Researcher: How does a small helical binder grip a helical surface where large aromatic rings and charged groups sit beside patches of alanine? That is the problem posed by this PE domain-containing protein from Nocardioides.

The target sequence, possibly one domain of the protein: MPTFNAPATDADELREAARGLAHATRSLGDLTEIYAVLGSISSALASMSQTLHQLGAVHDNSAQSGGLNPAQNPRLVHHTAYADRAASYQESWELHRAAEMIHQVAACVDRAHQIEATIAYDTGEPPSLAPAHRPSSQPGLSL

The starting minibinder, 77 residues long: SDDEEEYERNLRRFERLGDRFERIMERYIASGSASAIPDEEKRDVVREGERLLRANLEPEEKRAIRAAVTVVRDMLA

The predicted pose of the binder on its target:
């Protein structure tokens, strides 16, 4: 259950949910679930992209004089303060870049989600004594 | 001494490089795009950073230069 105010807890729950989803999708028993799963994944990716941009923005504020001023923080006037600012910008760059990549991934999943809506699944064949191990004979296929 | 005078020149170049890098980052943050910074400006920062990595500077200064060069080189990729 999301806390909305404990980021580390919510991140851990995300990790566990993703692990559970990876396991649950190894053998889909109900193919009609694919549509809902893709929709939820697309939405989750959009939220993760926003999170990464927001985490990057924390470091943007720390690196820019607008958030921290070396004259206002004696630690930042030390010559190692340049290395700290560069590291903050480097982390910010990686987080914003990752957010943009995830945004592109979300767009791909969203397109797959839209295509999934057009797919019709076989709702069942008539009950019969047809062998379970005999596939159909559609184009060379045994059902 | 000559070594101290050289270090002081390199330190001024390091500080100017830091200012250039920070302006690049400010423009990237404001625009949301690395394309907002001309490629020639990015290449100039990488060239100067690589030159200073070979110069008489302290390890902490070189760490900062390496971080900046890494980011700006990635912007060019």

Modeller: The structures and binding outcomes here are all computed, not measured. The binder presents helices 1 and 3 and a loop to the target. Each candidate makes swaps in the working design, the best binder so far.

Researcher: Do F14V and I29M reduce the binder's hold?

Modeller: Yes, the predicted hold is far weaker. In helix 1, the binder's F14 rests on target Y82, and its I29 on target D60 and Y89. The candidate cannot be placed reliably, so its contacts are unknown.

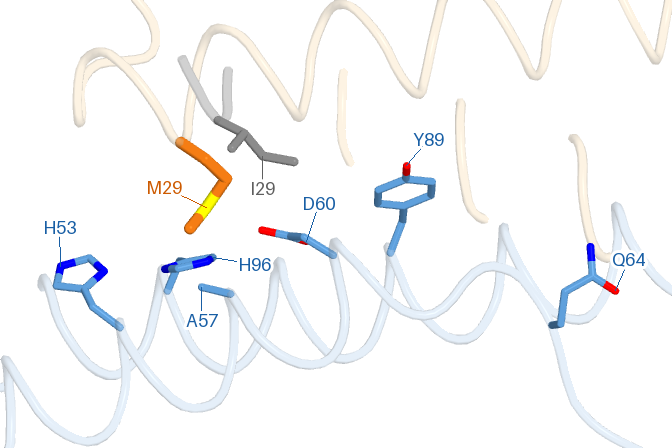
I29M near target D60 and Y89, with the old side chain gray, the new one orange and target residues blue. Dashes in these pictures mark polar contacts in a single prediction; the text goes by what most predictions agree on, which may be fewer bonds.

Researcher: Would I regret ordering A34F, E60Y and M75W?

Modeller: Probably; predicted binding gets much worse. The binder's A34 and M75 touch target W93, while its E60 grazes target H79, T80 and A83. The aromatics may be too bulky, but no dependable pose confirms that.

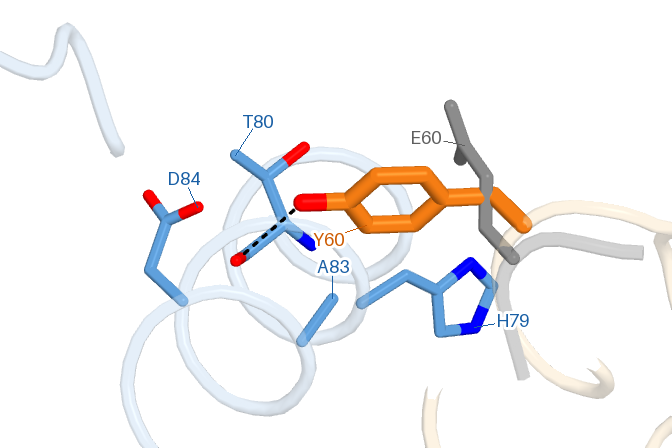
E60Y beside target H79, T80, A83 and D84.

Researcher: Describe the change in predicted affinity from E22W, Y28N and E60S.

Modeller: It falls steeply, and the pose becomes uncertain. Tryptophan cannot replace the salt bridge from binder E22 to target R85, and asparagine lacks the ring that binder Y28 lays against target W93 and H96. Either loss could contribute.

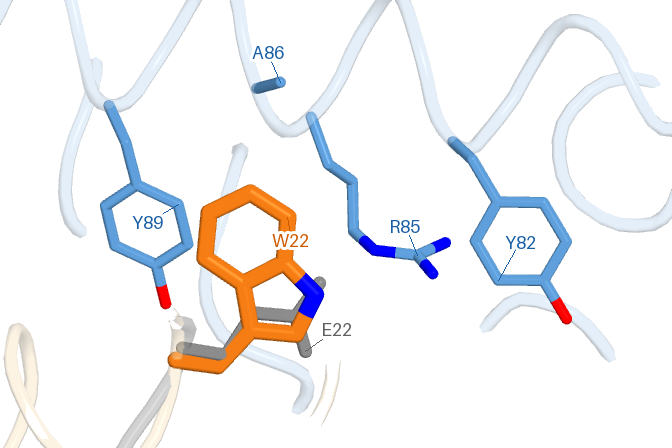
E22W, laid onto the earlier pose, near target Y82, R85 and Y89.

Researcher: Which way does affinity move with E22D, I29L and A64L?

Modeller: Sharply downward in the prediction, with no clear placement. The first two swaps preserve chemistry but alter reach or branching. The third adds bulk where binder A64 meets target A83, possibly holding the helices apart.

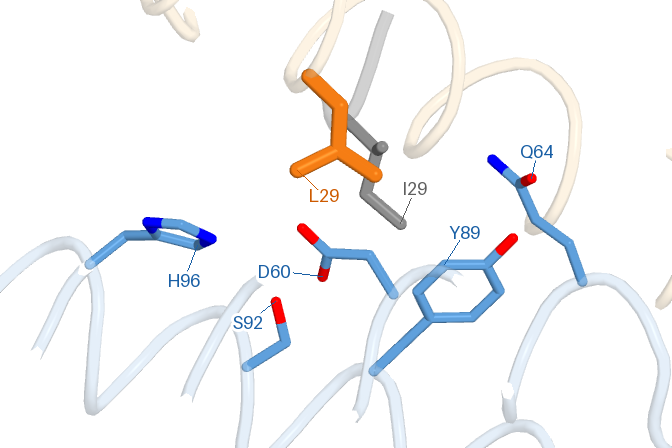
I29L among target D60, Q64 and Y89.

Researcher: Do Y28F and A67M loosen the hold?

Modeller: Yes, the modelled hold drops greatly. Binder Y28 loses its hydroxyl, and binder A67, close against target A86 and Q90, grows much longer. Crowding is plausible, though the new contacts are unresolved.

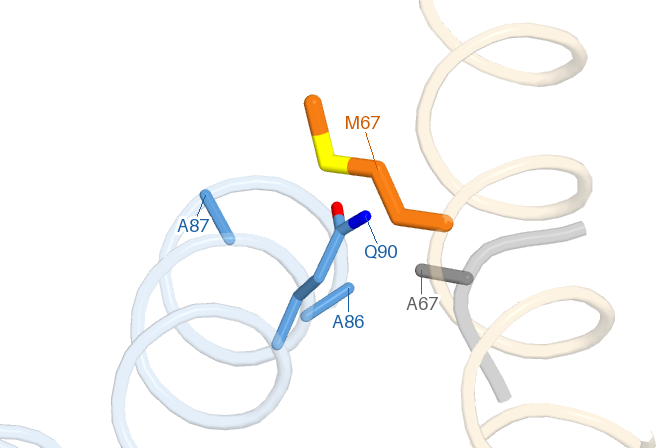
A67M facing target A86, A87 and Q90.

Researcher: Is A64I with M75V an order I'd regret?

Modeller: Probably; expected binding is far poorer. Both swaps put beta-branched residues, which helices generally favor less, where helix 3 meets target A83 and W93. Without a trustworthy pose, the cause stays open.

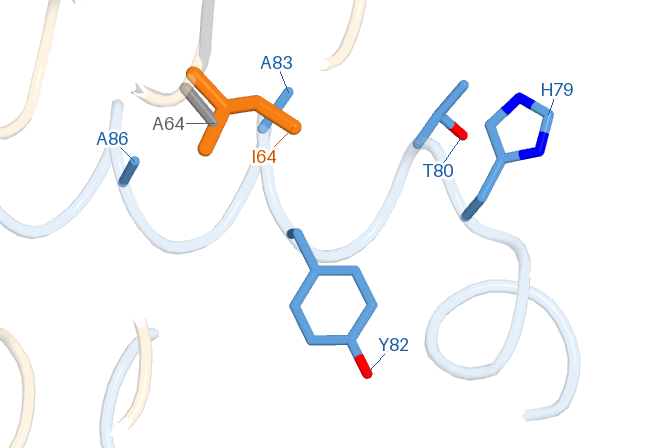
A64I, overlaid on the earlier pose, near target Y82, A83 and A86.

Researcher: What happens to predicted affinity with I29K, V71M and M75I?

Modeller: It falls a long way. Binder position 29 gains a charge, while the binder's V71 and M75, both against target W93, change shape. No reliable arrangement emerges to separate these effects.

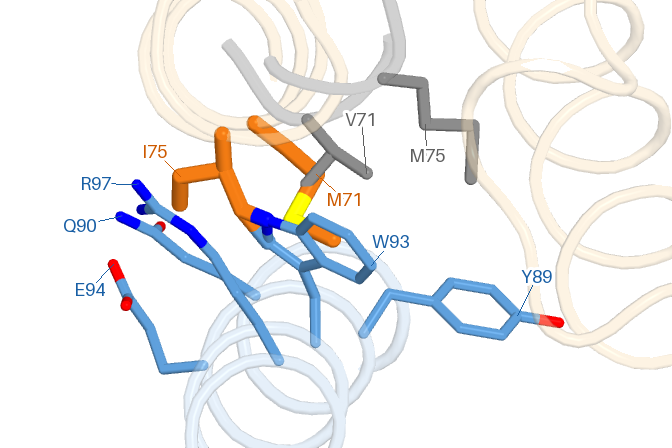
V71M and M75I around target Q90, W93 and R97.

Researcher: Where does affinity go with E26W, E60L and V71I?

Modeller: Downward, as computed, though less drastically. Both binder glutamates only brush the target, whereas its V71 sits against target Q90 and W93. The candidate's placement is too uncertain to explain the loss.

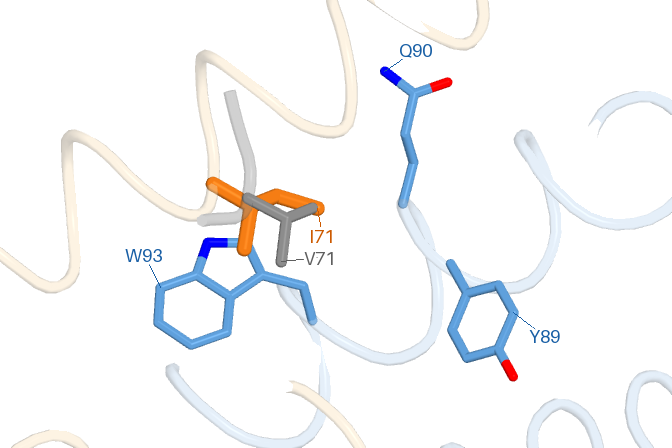
V71I beside target Y89, Q90 and W93.

Researcher: Do E22D, M25L and V71L weaken the grip?

Modeller: Yes, the predicted grip is much weaker, with no settled pose. The original residues meet target R85, Y89, Q90 and W93. All three swaps are conservative, suggesting that length and shape matter somewhere in this set.

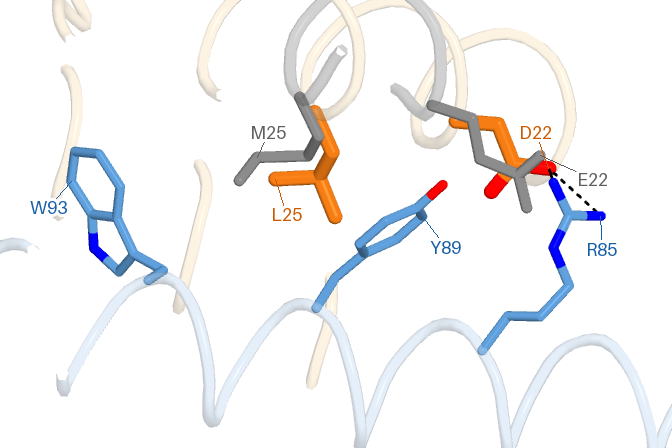
E22D and M25L with target R85, Y89 and W93.

Researcher: Would I regret A34P?

Modeller: Not really; predicted binding is about unchanged. Proline in the loop touches target W93 as alanine does, although binder A67 loses contact with target A86. The starting sequence is still the working design.

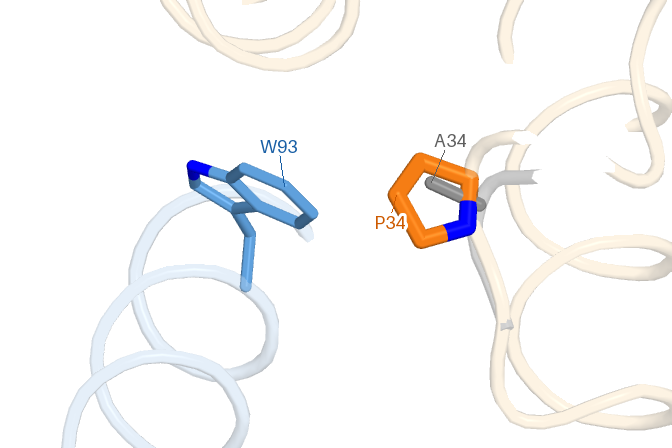
A34P next to target W93.

Researcher: Describe what D39R and A67S do to affinity.

Modeller: Predicted affinity rises, and both enter the working design. Binder position 39, in helix 2, has no lasting target contact either way. Binder S67 keeps alanine's packing against target A86 and Q90 and adds a hydrogen bond to that glutamine. A hydroxyl may suit this spot by offering a polar partner with little bulk.

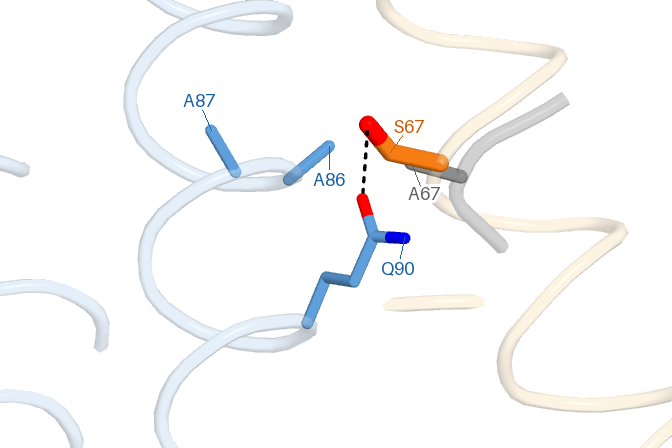
A67S opposite target A86, A87 and Q90.

Researcher: Which direction does affinity take with E15I, F21I and A34W?

Modeller: Steeply downward, by prediction. Binder E15 has no steady partner, but the binder's F21 lies against target A86 and Y89, and its A34 against target W93. Removing one ring or adding another could spoil the fit; the new pose is unreliable.

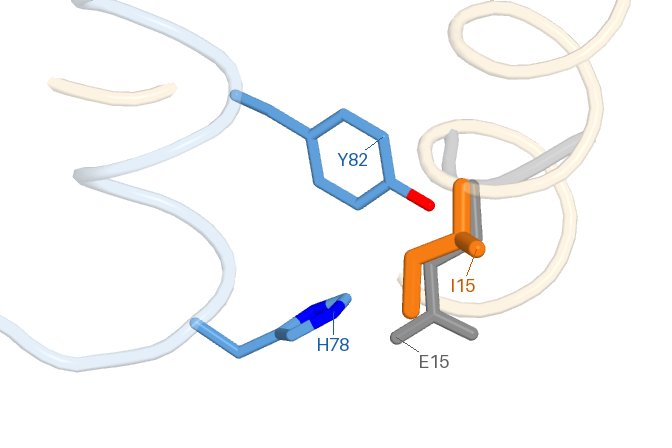
E15I, placed on the earlier pose, near target H78 and Y82.

Researcher: Do D19V and I29M reduce the hold?

Modeller: Yes, the computed hold is greatly reduced. Binder position 19 makes no steady contact before or after, and methionine still reaches target D60 and Y89. However, binder Y28 leaves target H96 and binder A34 leaves target W93, suggesting a shift at that end of the interface.

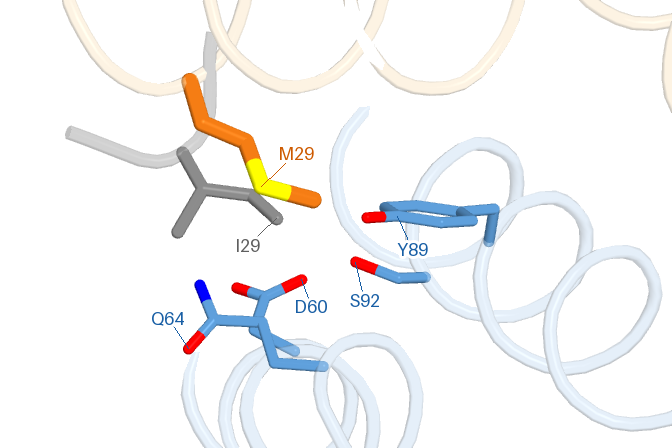
I29M alongside target D60, Q64, Y89 and S92.

Researcher: Is I29R alone something I'd regret?

Modeller: Probably; predicted binding is far worse. Arginine keeps the packing against target D60 and Y89 and even forms a salt bridge with the aspartate, but the same contacts with target H96 and W93 disappear. Isoleucine's compact, branched shape may matter more than the added charge pair.

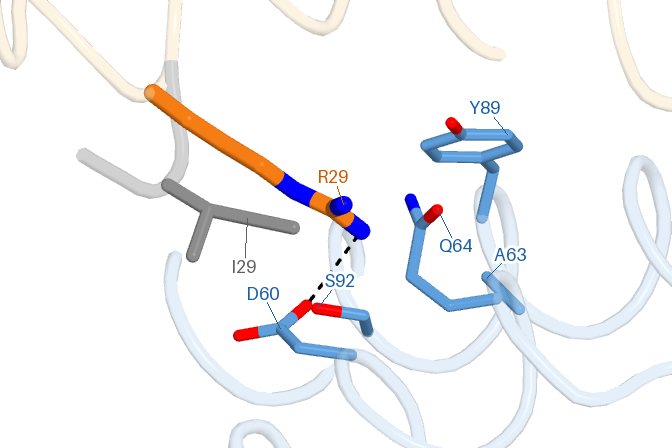
I29R near target D60, Q64 and Y89.

Researcher: How does predicted affinity change with S67A?

Modeller: It falls, so serine stays. Alanine still touches target A86 and Q90 but cannot make the hydrogen bond, and binder E22 loses a contact with target Y82. This reversal isolates serine's benefit, which probably comes from its hydroxyl.

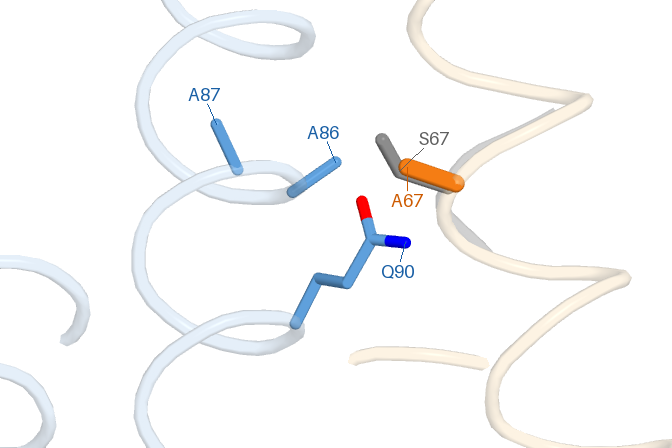
S67A beside target A86, A87 and Q90.

Researcher: Which way does E22R move affinity?

Modeller: Far downward in the prediction. Binder E22 lies against target Y82 and Y89 and pairs with target R85. Arginine would bring like charges together, so repulsion is a reasonable inference, though there is no credible pose to inspect.

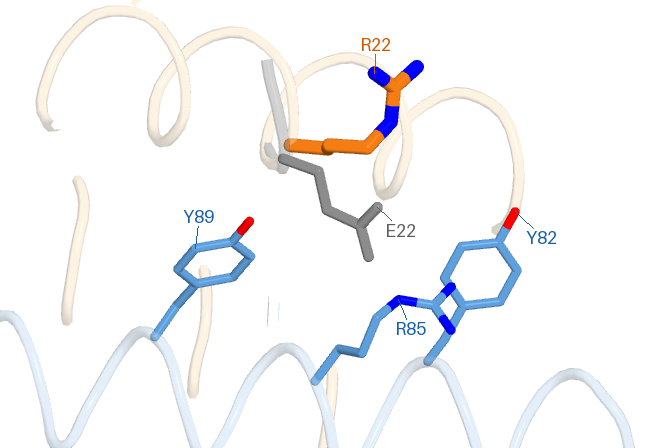
E22R, superimposed on the earlier pose, with target Y82, R85 and Y89.

Researcher: Does R16P loosen the binder's hold?

Modeller: No, the predicted hold becomes firmer, and the swap joins the working design. Neither residue steadily touches the target. Elsewhere, binder R63 gains contact with target A83, and binder E22 loses target Y82. These contacts don't readily explain a gain from proline, which usually disturbs a helix.

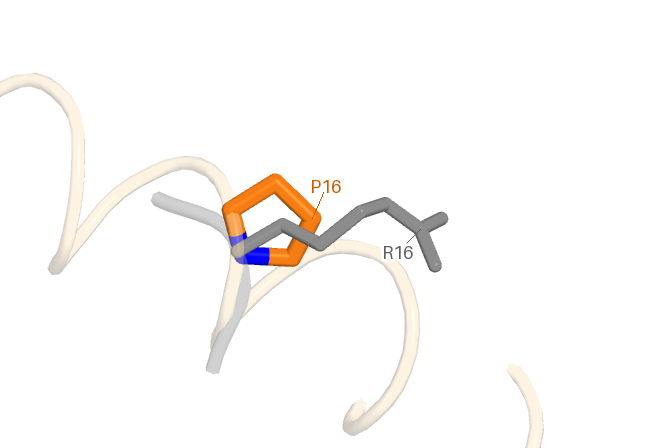
R16P, with no target residue close enough to draw.

Researcher: Would I regret ordering F14Y, G18M and R27E?

Modeller: No, predicted binding improves, and all three carry forward. Binder Y14 touches target H79 as well as Y82, and binder M18 packs against the latter, which glycine only skims. Binder position 27 still has no steady partner. The binder's L11 now meets target H79, its E15 meets target Y82, and its D19 hydrogen-bonds to that tyrosine, while its R63 gives up target A83 and a salt bridge with target D84. Enclosing the tyrosine more fully may outweigh those losses.

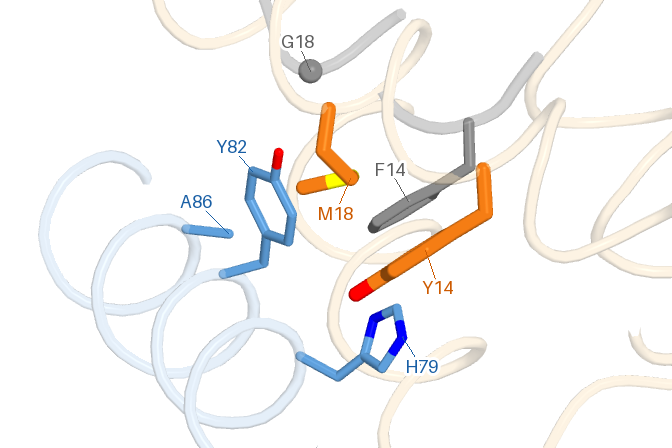
F14Y and G18M around target H79, Y82 and A86.

Researcher: Describe the change in affinity from Y14F and M18G.

Modeller: Predicted affinity falls, so the working design stands. Binder F14 still touches target H79 and Y82, but binder G18 has no steady contact, and binder E15 loses target H78 and Y82. Binder R63 regains its contacts. Since binder E27 remains, the Y14 and M18 pair matters; the contacts point toward methionine, but neither is tested alone.

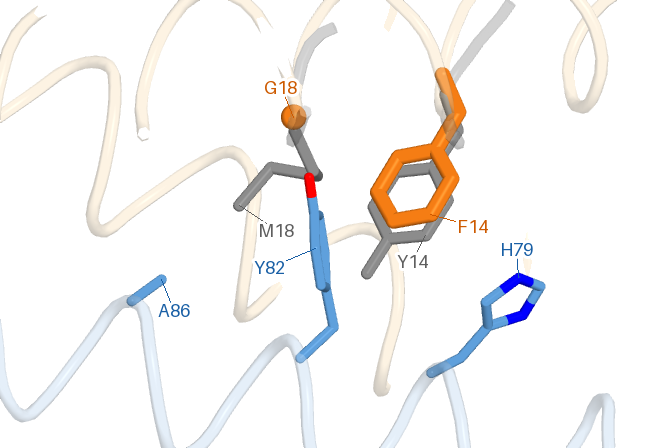
Y14F and M18G near target H79, Y82 and A86.

Researcher: Which design is best overall?

Modeller: The one carrying F14Y, R16P, G18M, R27E, D39R and A67S. Its predicted binding is far better than the starting design's, and its interface is modelled with confidence.

Its sequence: SDDEEEYERNLRRYEPLMDRFERIMEEYIASGSASAIPREEKRDVVREGERLLRANLEPEEKRAIRSAVTVVRDMLA

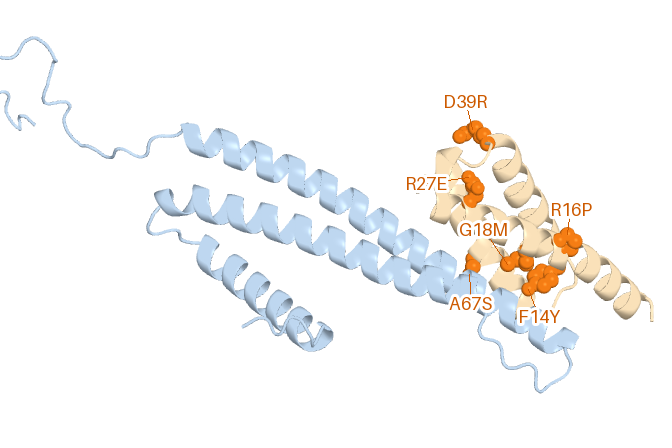
The final complex, with the target pale blue, the binder pale orange and side chains that differ from the start as orange spheres.

Researcher: What does this target want from a binder?

Modeller: The predictions favor close packing around its rings. Target H79 and Y82 are covered by the binder's L11, Y14, E15 and M18, with hydrogen bonds from its E15 and D19. Target Y89 takes the binder's hydrophobic F21, M25 and I29. Target W93 is surrounded by the binder's Y28, A34, V71 and M75, along with its D74, which pairs with target R97.

They also favor glutamate at binder position 22, facing target R85, and small residues opposite the target's alanines: alanine at binder position 64, and serine at 67 to hydrogen-bond with target Q90. The binder's loop tolerates proline at 34.

They argue against arginine at binder positions 22 and 29. More tentatively, because those swaps come in groups, they discourage bulky residues at 34, 64 and 67, removing the rings at 14, 21 and 28, and reshaping the hydrophobic side chains around target Y89 and W93.